# Notebook: a three-helix-face minibinder against a cystatin-domain protein

The target is a cystatin domain-containing protein from *Vibrio caribbeanicus*.

Target sequence: MKTSVIISIIASATLFGCSNAATSISNQKEQSYICQNKALAGGWSASDVTPEAKQAIALVIEKMGDDAELKRIDLVRIQIVSGMNYAVQFTLKNGEQWHAIVYRNLSNEYSIVEPAKLGILCQ

Starting binder: SVEELKKLFEEVIKMAEEHLKRQKEKNKEEPDYYKEEEIKNNKNFIKVLKELKKKVKELKKNKKLFKEEFKHFGLDEKIIKEIEKIIDQ

All structures here, and every call of better or worse binding, were computed; none has been checked by measurement.

## Helix 4 and helix 1

Step 1 took the starting design as the running best and made one swap, E84R. The binder's Glu84, on helix 4, had no steady contact with the target. Provided E84R is present, the binder's hold on the target is predicted to loosen, so the swap was dropped. Arg84 could not be placed reliably in the model, and the contacts do not explain the result. One possibility is that reversing the charge matters even away from the interface.

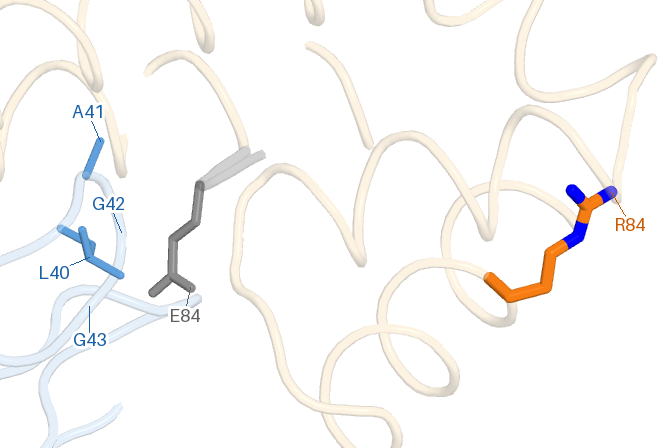
Close-up of E84R, the variant laid onto the earlier design's pose, with the old side chain in gray, the new one in orange and the target's Leu40, Ala41, Gly42 and Gly43 in blue. Each close-up shows one of several predicted models, with close polar atoms joined by dashes; only those that persist from model to model count as bonds in the text.

Step 2 made the swap H19F. The binder's His19, midway along helix 1, rested against the target's Ile78. H19F / the target: predicted strongly favorable, and the swap was carried forward. Phe19 reached Ser47, Ile78 and Ile80 of the target. The pose also shifted: the binder's Arg22 moved its salt bridge from the target's Glu52 to Asp48, and Tyr34 exchanged a contact with Ala46 for one with Asp48. The likely reason is that a nonpolar aromatic ring suits two isoleucines better than a polar imidazole does.

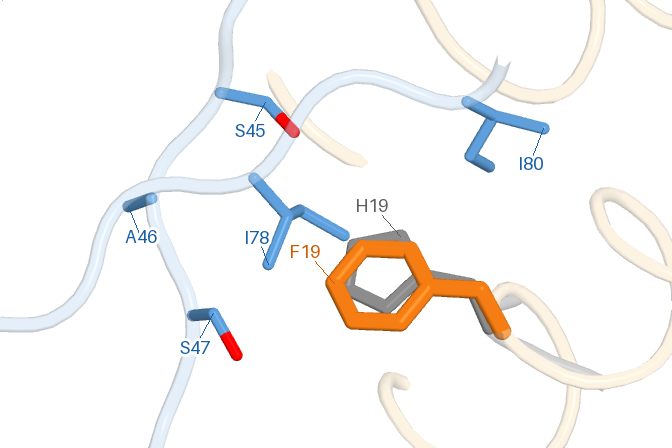
Close-up of H19F with the target's Ser45, Ala46, Ser47, Ile78 and Ile80.

Step 3 made the swap E11T on the design now carrying Phe19. The binder's Glu11, near the start of helix 1, lay against the target's Leu106. E11T in the binder is expected to raise affinity for the target, and by a large margin, so it too was kept. Thr11 still met Leu106. Elsewhere, the binder's Val48 gained the target's Ala41, while Phe19 let go of Ser47. Probably the gain came from removing a charge that had sat beside a greasy leucine.

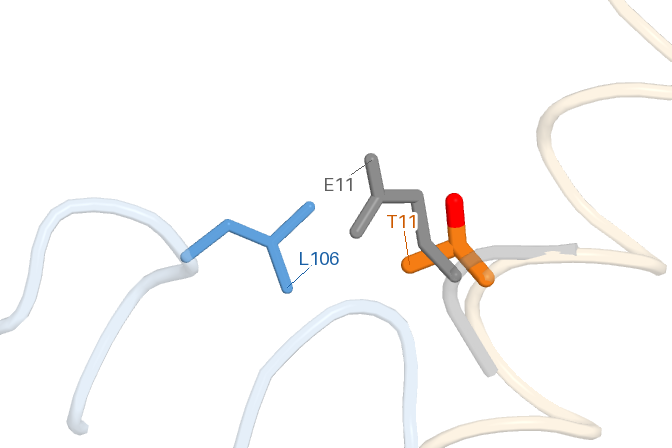
Close-up of E11T with the target's Leu106.

Step 4 paired two swaps, K26Q and E82P. The binder's Lys26, on helix 1, only grazed the target's Asp48; Glu82, on helix 4, touched the target's Ser82 and hydrogen-bonded to its backbone. Against the running best, K26Q with E82P is predicted to leave the binder a much poorer binder, and the pair was set aside. Gln26 lost touch with the target and Pro82 merely brushed Ser82. The binder's Met15, Tyr33 and Gly74 also lost contacts, with Ile80, Asp48 and Ala41 respectively. Proline's side chain cannot form the hydrogen bond that glutamate made, which may be part of the cause, but the two swaps were not separated.

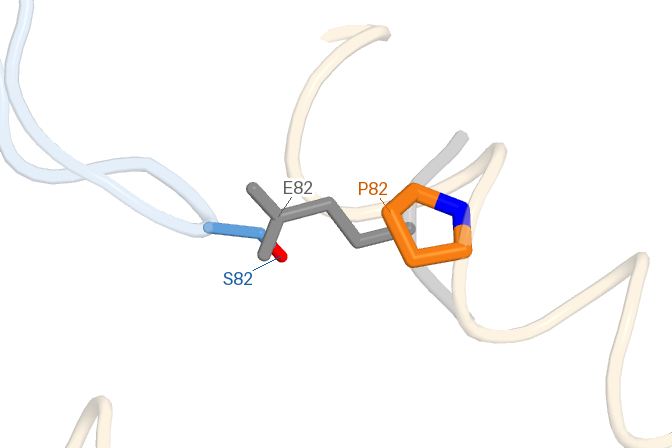
Close-up of E82P, the old binder laid onto the new pose, with the target's Ser82.

Step 5 paired V12A with I79L. The binder's Val12, on helix 1, skimmed the target's Ile80, Val81 and Ser82, and Ile79, on helix 4, sat against Val81. My guess, from the prediction, is that V12A with I79L leaves binding about unchanged; the running best stayed as it was. Ala12 still skimmed Ile80 and Val81, while Leu79 left Val81 for a light touch on Gly42. The binder's Thr11, Lys14 and Met15 gained neighbors in Ser82, Leu106 and Arg104, but Met15 and Phe19 both lost Ile80, and Val48 lost Ala41. These gains and losses may roughly cancel.

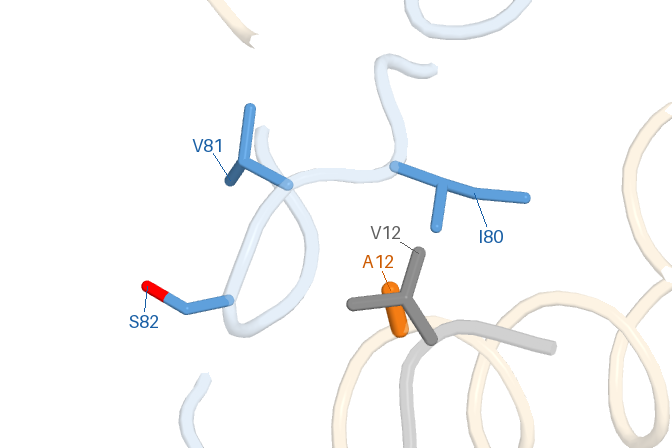
Close-up of V12A with the target's Ile80, Val81 and Ser82.

## Helix 2, the Asp48 corner and helix 4

Step 6 made the swap N41F. The binder's Asn41, on helix 2, just touched the target's Lys38. Provided N41F is present, the binder's hold on the target is predicted to loosen markedly, so Asn41 stayed. Phe41 did find the target's Ala39, Leu40 and Ala41, yet Met15 lost Ile80 and Val48 lost Ala41. The bulky ring may have bought its own contacts at the expense of others.

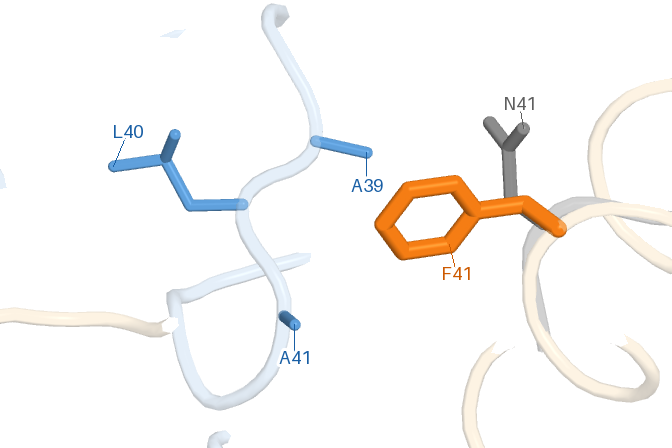
Close-up of N41F, the old binder laid onto the new pose, with the target's Ala39, Leu40 and Ala41.

Step 7 paired E17K and I79F. The binder's Glu17, on helix 1, had no steady contact, and Ile79, on helix 4, rested against the target's Val81. E17K with I79F / the target: predicted strongly unfavorable, and neither swap was kept. Lys17 still touched nothing steadily and Phe79 still met Val81. Asn41 and Leu75 of the binder even gained Ala39 and Ala41. The contacts therefore do not account for the drop; the larger ring at 79 may fit poorly, but the charge reversal at 17 could equally be to blame.

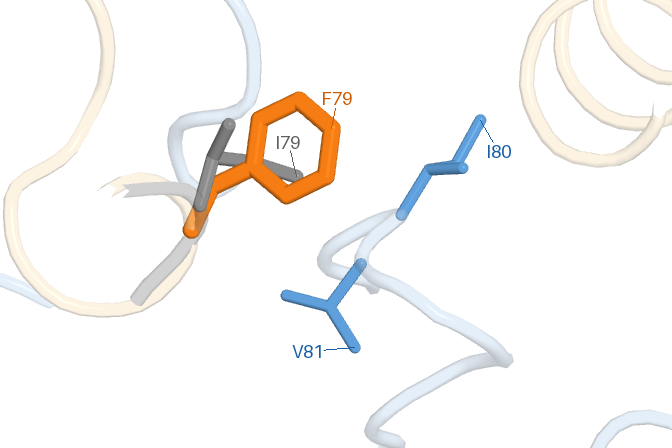
Close-up of I79F with the target's Ile80 and Val81.

Step 8 paired R22Y and Y34H. The binder's Arg22, on helix 1, formed a salt bridge with the target's Asp48 and lay on Thr50. Tyr34, in the loop after that helix, touched Ser47 and hydrogen-bonded to both the backbone and side chain of Asp48. R22Y with Y34H in the binder is expected to lower affinity for the target, and the running best was unchanged. Tyr22 took up both hydrogen bonds to Asp48, while His34 touched only Ala46. The binder's Lys26 gained a salt bridge with Asp48, but Tyr33 lost that residue and Glu82 lost its bond to the backbone of Ser82. A neutral tyrosine cannot replace arginine's charge, a plausible partial reason, though the swaps came together.

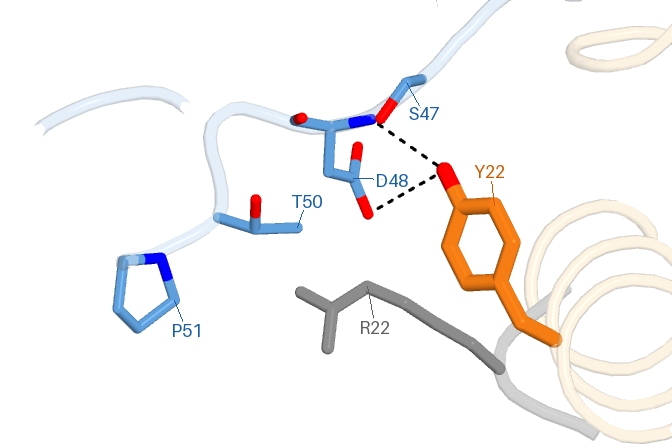
Close-up of R22Y with the target's Ser47, Asp48, Thr50 and Pro51.

Step 9 made the swap E82D by itself. The binder's Glu82 still made its hydrogen bond to the backbone of the target's Ser82. Against the running best, E82D is predicted to leave the binder a poorer binder, and Glu82 was retained. Asp82 hydrogen-bonded to the side chain of Ser82 instead of its backbone. Met15 lost Ile80, and the binder's Asp76 lost Gly43. Both acids carry the same charge, so the shorter reach of aspartate is the likelier issue.

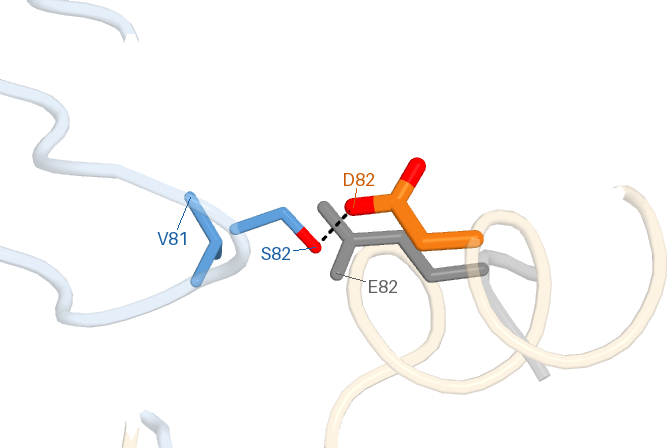
Close-up of E82D with the target's Val81 and Ser82.

Step 10 paired A16V and E37R. The binder's Ala16, on helix 1, lightly touched the target's Ile80, and Glu37, on helix 2, lightly touched Asn37. My guess, following the prediction, is that A16V with E37R weakens binding considerably; the running best stood. Neither new side chain could be placed with confidence, so the contacts give no explanation. Extra bulk at 16 or the reversed charge at 37 might each contribute.

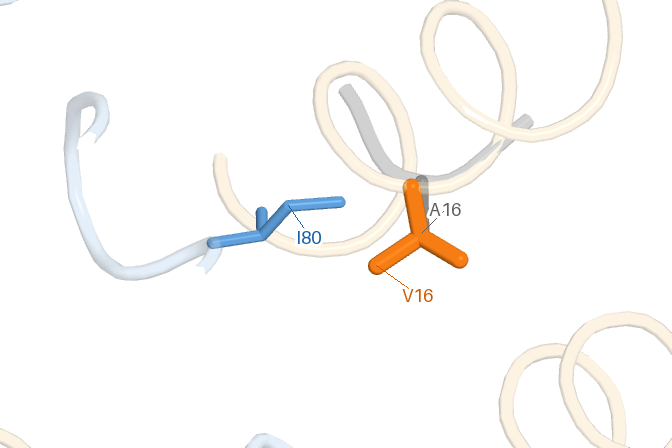
Close-up of A16V, the variant laid onto the earlier design's pose, with the target's Ile80.

## The 73–75 stretch, the Asp48 corner and position 19

Step 11 made the swap G74W. The binder's Gly74, in the loop before helix 4, shared a backbone-to-backbone hydrogen bond with the target's Ala41. Provided G74W is present, the binder's hold on the target is predicted to loosen greatly, and glycine was kept. Trp74 preserved that bond and added contacts with Ala39 and Leu40, while Phe19 gained Ser47. Nothing in the contacts shows a loss; perhaps so large a side chain is simply hard to accommodate here.

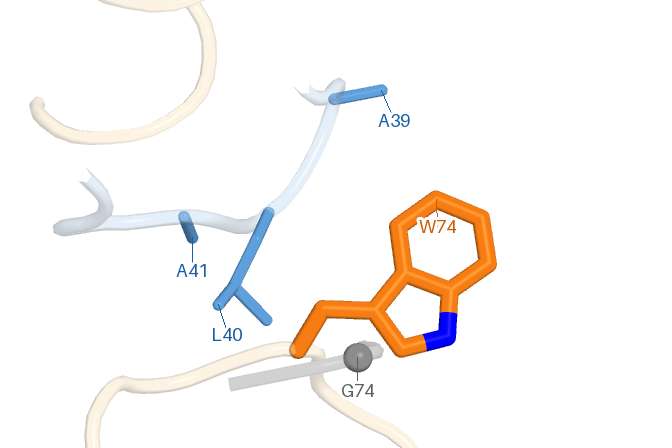
Close-up of G74W with the target's Ala39, Leu40 and Ala41.

Step 12 made the swap K26R. The binder's Lys26 grazed the target's Asp48. K26R / the target: predicted strongly unfavorable, so lysine remained. Arg26 formed a salt bridge with Asp48, but Arg22 lost its own salt bridge there along with Thr50, and Tyr34 lost its hydrogen bond to the Asp48 side chain. The new arginine seems to have competed for an aspartate that was already well served.

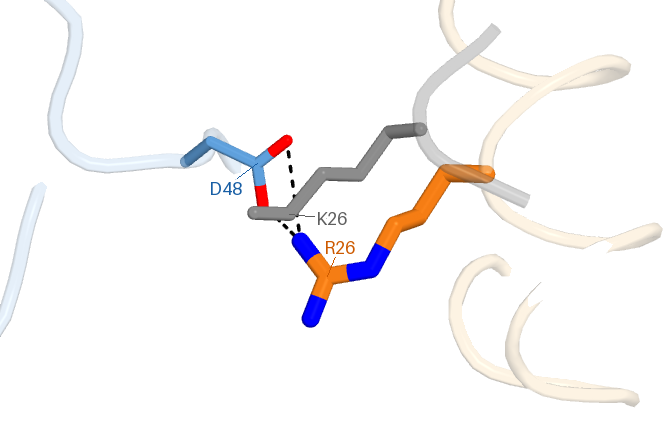
Close-up of K26R with the target's Asp48.

Step 13 made the swap F19H, returning position 19 to its original residue, now with Thr11 in place. The binder's Phe19 lay against the target's Ile78 and Ile80. F19H in the binder is expected to lower affinity for the target substantially, and Phe19 was kept. His19 met the same two isoleucines, but Met15 lost Ile80, Arg22 lost its salt bridge with Asp48, and Val48 lost Ala41. Histidine's greater polarity is again the probable fault.

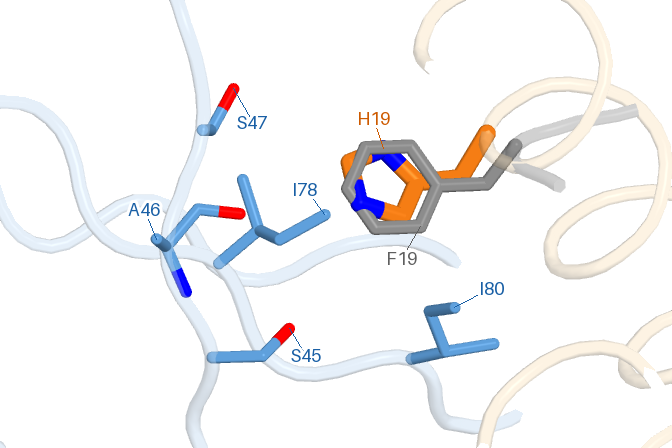
Close-up of F19H with the target's Ser45, Ala46, Ser47, Ile78 and Ile80.

Step 14 paired Y34L and E82Q. The binder's Tyr34 touched the target's Ser47 and hydrogen-bonded to Asp48, while Glu82 hydrogen-bonded to the backbone of Ser82. Against the running best, Y34L with E82Q is predicted to leave the binder a far poorer binder, and both originals stayed. Neither new side chain settled into a reliable position. Leucine cannot make tyrosine's hydrogen bonds, a likely contributor, though the share owed to Gln82 is unknown.

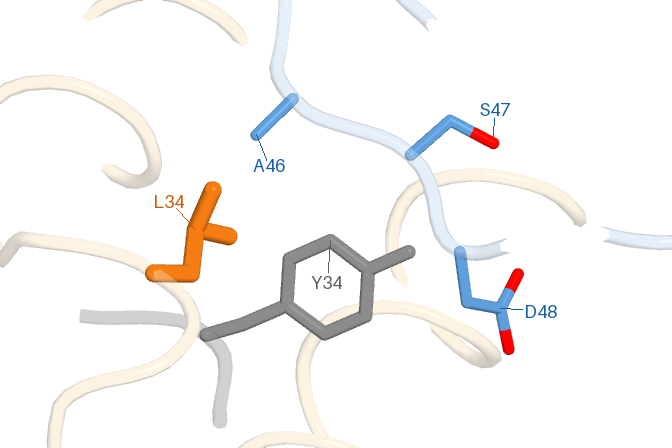
Close-up of Y34L with the target's Ala46, Ser47 and Asp48.

Step 15 made the swap L75N. The binder's Leu75, next to Gly74, made slight contact with the target's Leu40 and Ala41. My guess, from the prediction, is that L75N weakens binding severely; leucine was kept. The pose shifted, and Asn75 ended up near Met1, Lys2, Thr3 and Tyr33 of the target. The Gly74 backbone bond to Ala41 was lost, as were Met15's contact with Ile80 and Val48's with Ala41. A polar amide probably suits this nonpolar patch poorly.

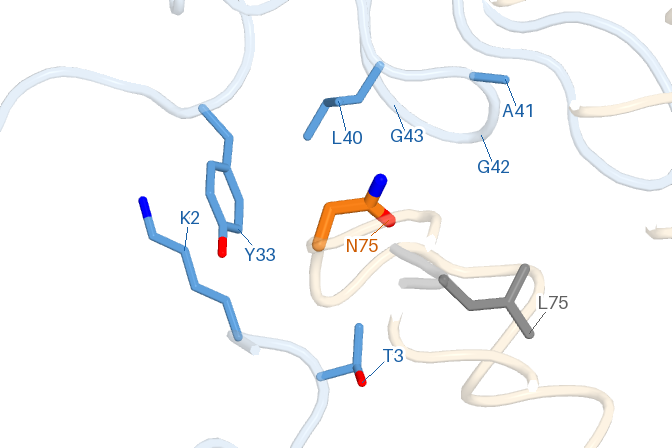
Close-up of L75N, the old binder laid onto the new pose, with the target's Lys2, Thr3, Tyr33, Leu40, Ala41, Gly42 and Gly43.

## Helix 1 again, and helix 3

Step 16 paired V12I and M15L. The binder's Val12 skimmed the target's Ile80, Val81 and Ser82, and Met15, one turn along, lay on Ile80, Gly83 and Met84. Provided V12I and M15L are present, the binder's hold on the target is predicted to tighten, and both were carried forward. Ile12 now sat firmly against Val81; Leu15 kept Ile80 and Gly83 but gave up Met84. Isoleucine's extra bulk may fill the space by Val81 better, although the two swaps cannot be credited separately.

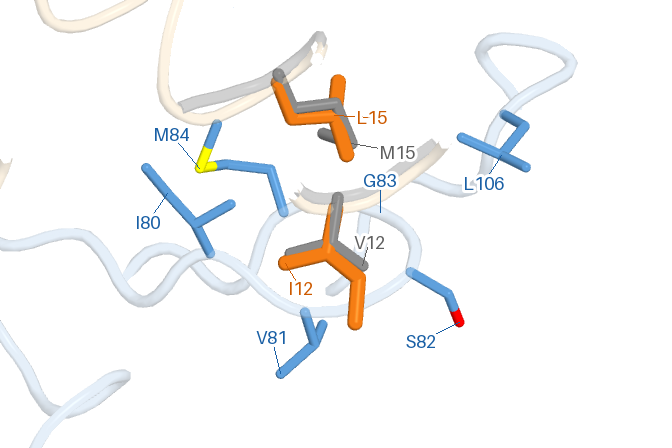
Close-up of V12I and M15L with the target's Ile80, Val81, Ser82, Gly83, Met84 and Leu106.

Step 17 paired F19H and Y33K on the updated running best. The binder's Phe19 lay against the target's Ile78 and Ile80, and Tyr33, in the loop after helix 1, against Asp48. F19H with Y33K / the target: predicted strongly unfavorable, and neither was adopted. His19 kept both isoleucines, Lys33 only grazed Asp48, and Tyr34 gained Ala46. The polar histidine probably hurt here as it seemed to when swapped alone; what Lys33 added is unclear.

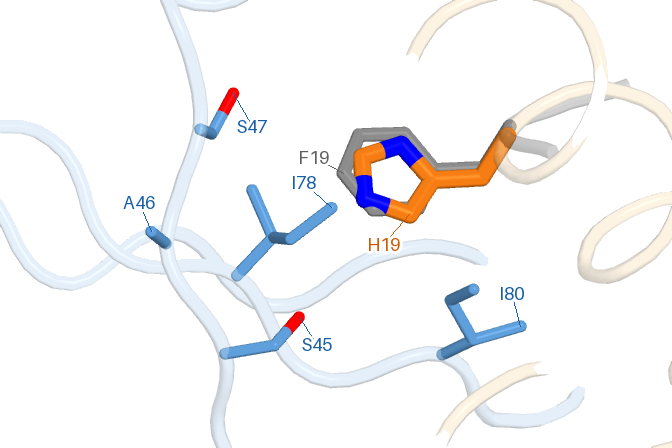
Close-up of F19H, made alongside Y33K, with the target's Ser45, Ala46, Ser47, Ile78 and Ile80.

Step 18 made the swap F73Y. The binder's Phe73, on helix 3, was at the fringe, just reaching the target's Ala41. F73Y in the binder is expected to leave affinity for the target about intact, and the running best was not replaced. Tyr73 reached Ala41 just as lightly. An added hydroxyl probably matters little where contact is so slight.

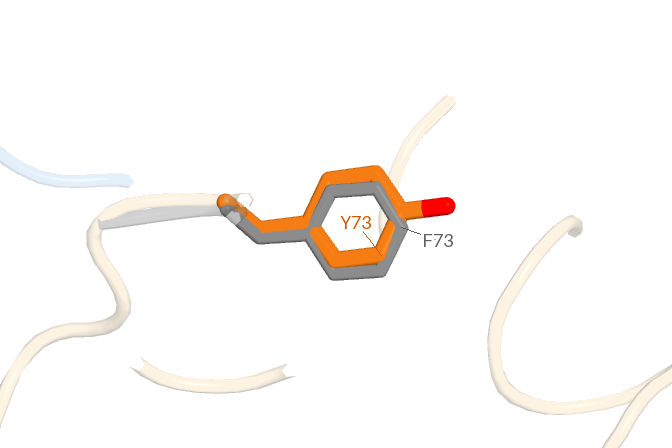
Close-up of F73Y, where no target residue is close enough to be drawn.

The best design overall is therefore the one from step 16, carrying E11T, V12I, M15L and H19F. It is predicted to bind far better than the starting design.

Final binder: SVEELKKLFETIIKLAEEFLKRQKEKNKEEPDYYKEEEIKNNKNFIKVLKELKKKVKELKKNKKLFKEEFKHFGLDEKIIKEIEKIIDQ

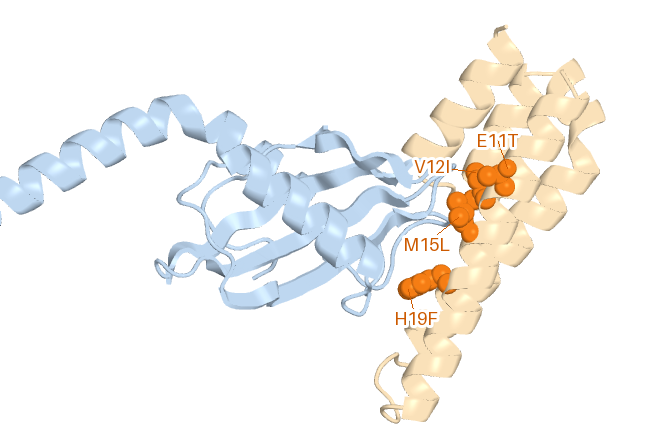
The whole final complex, target in pale blue and binder in pale orange, with the side chains that differ from the start as orange spheres.

## What this target wants from a binder

The predictions favor a nonpolar stripe along helix 1. Phe19 belongs against the target's Ile78 and Ile80, and histidine there fared much worse each time. An uncharged Thr11 suits Leu106 better than glutamate did. Ile12 and Leu15 suit Val81, Ile80 and Gly83, though they were tested only as a pair.

Around the target's Asp48, the favored set is Arg22, Lys26, Tyr33 and Tyr34: positive charge plus tyrosines that can touch or hydrogen-bond. Lys26 did better than arginine on its own. Support for the other three is less certain, because their swaps came in pairs.

Near the target's Ala41, the predictions favor small Gly74 and nonpolar Leu75, and advise against a bulky Phe41. Phe45 and Val48 also line this area but were never varied. On helix 4, Glu82 is preferred for its hydrogen bonds to Ser82; even aspartate was worse. Ile79 sits well by Val81, while the case against phenylalanine there remains tied to E17K.

The broader caution is that an added contact did not guarantee a better prediction. Phe41, Trp74 and Arg26 each gained contacts and still ranked much worse, so a swap is best judged by what the whole interface keeps.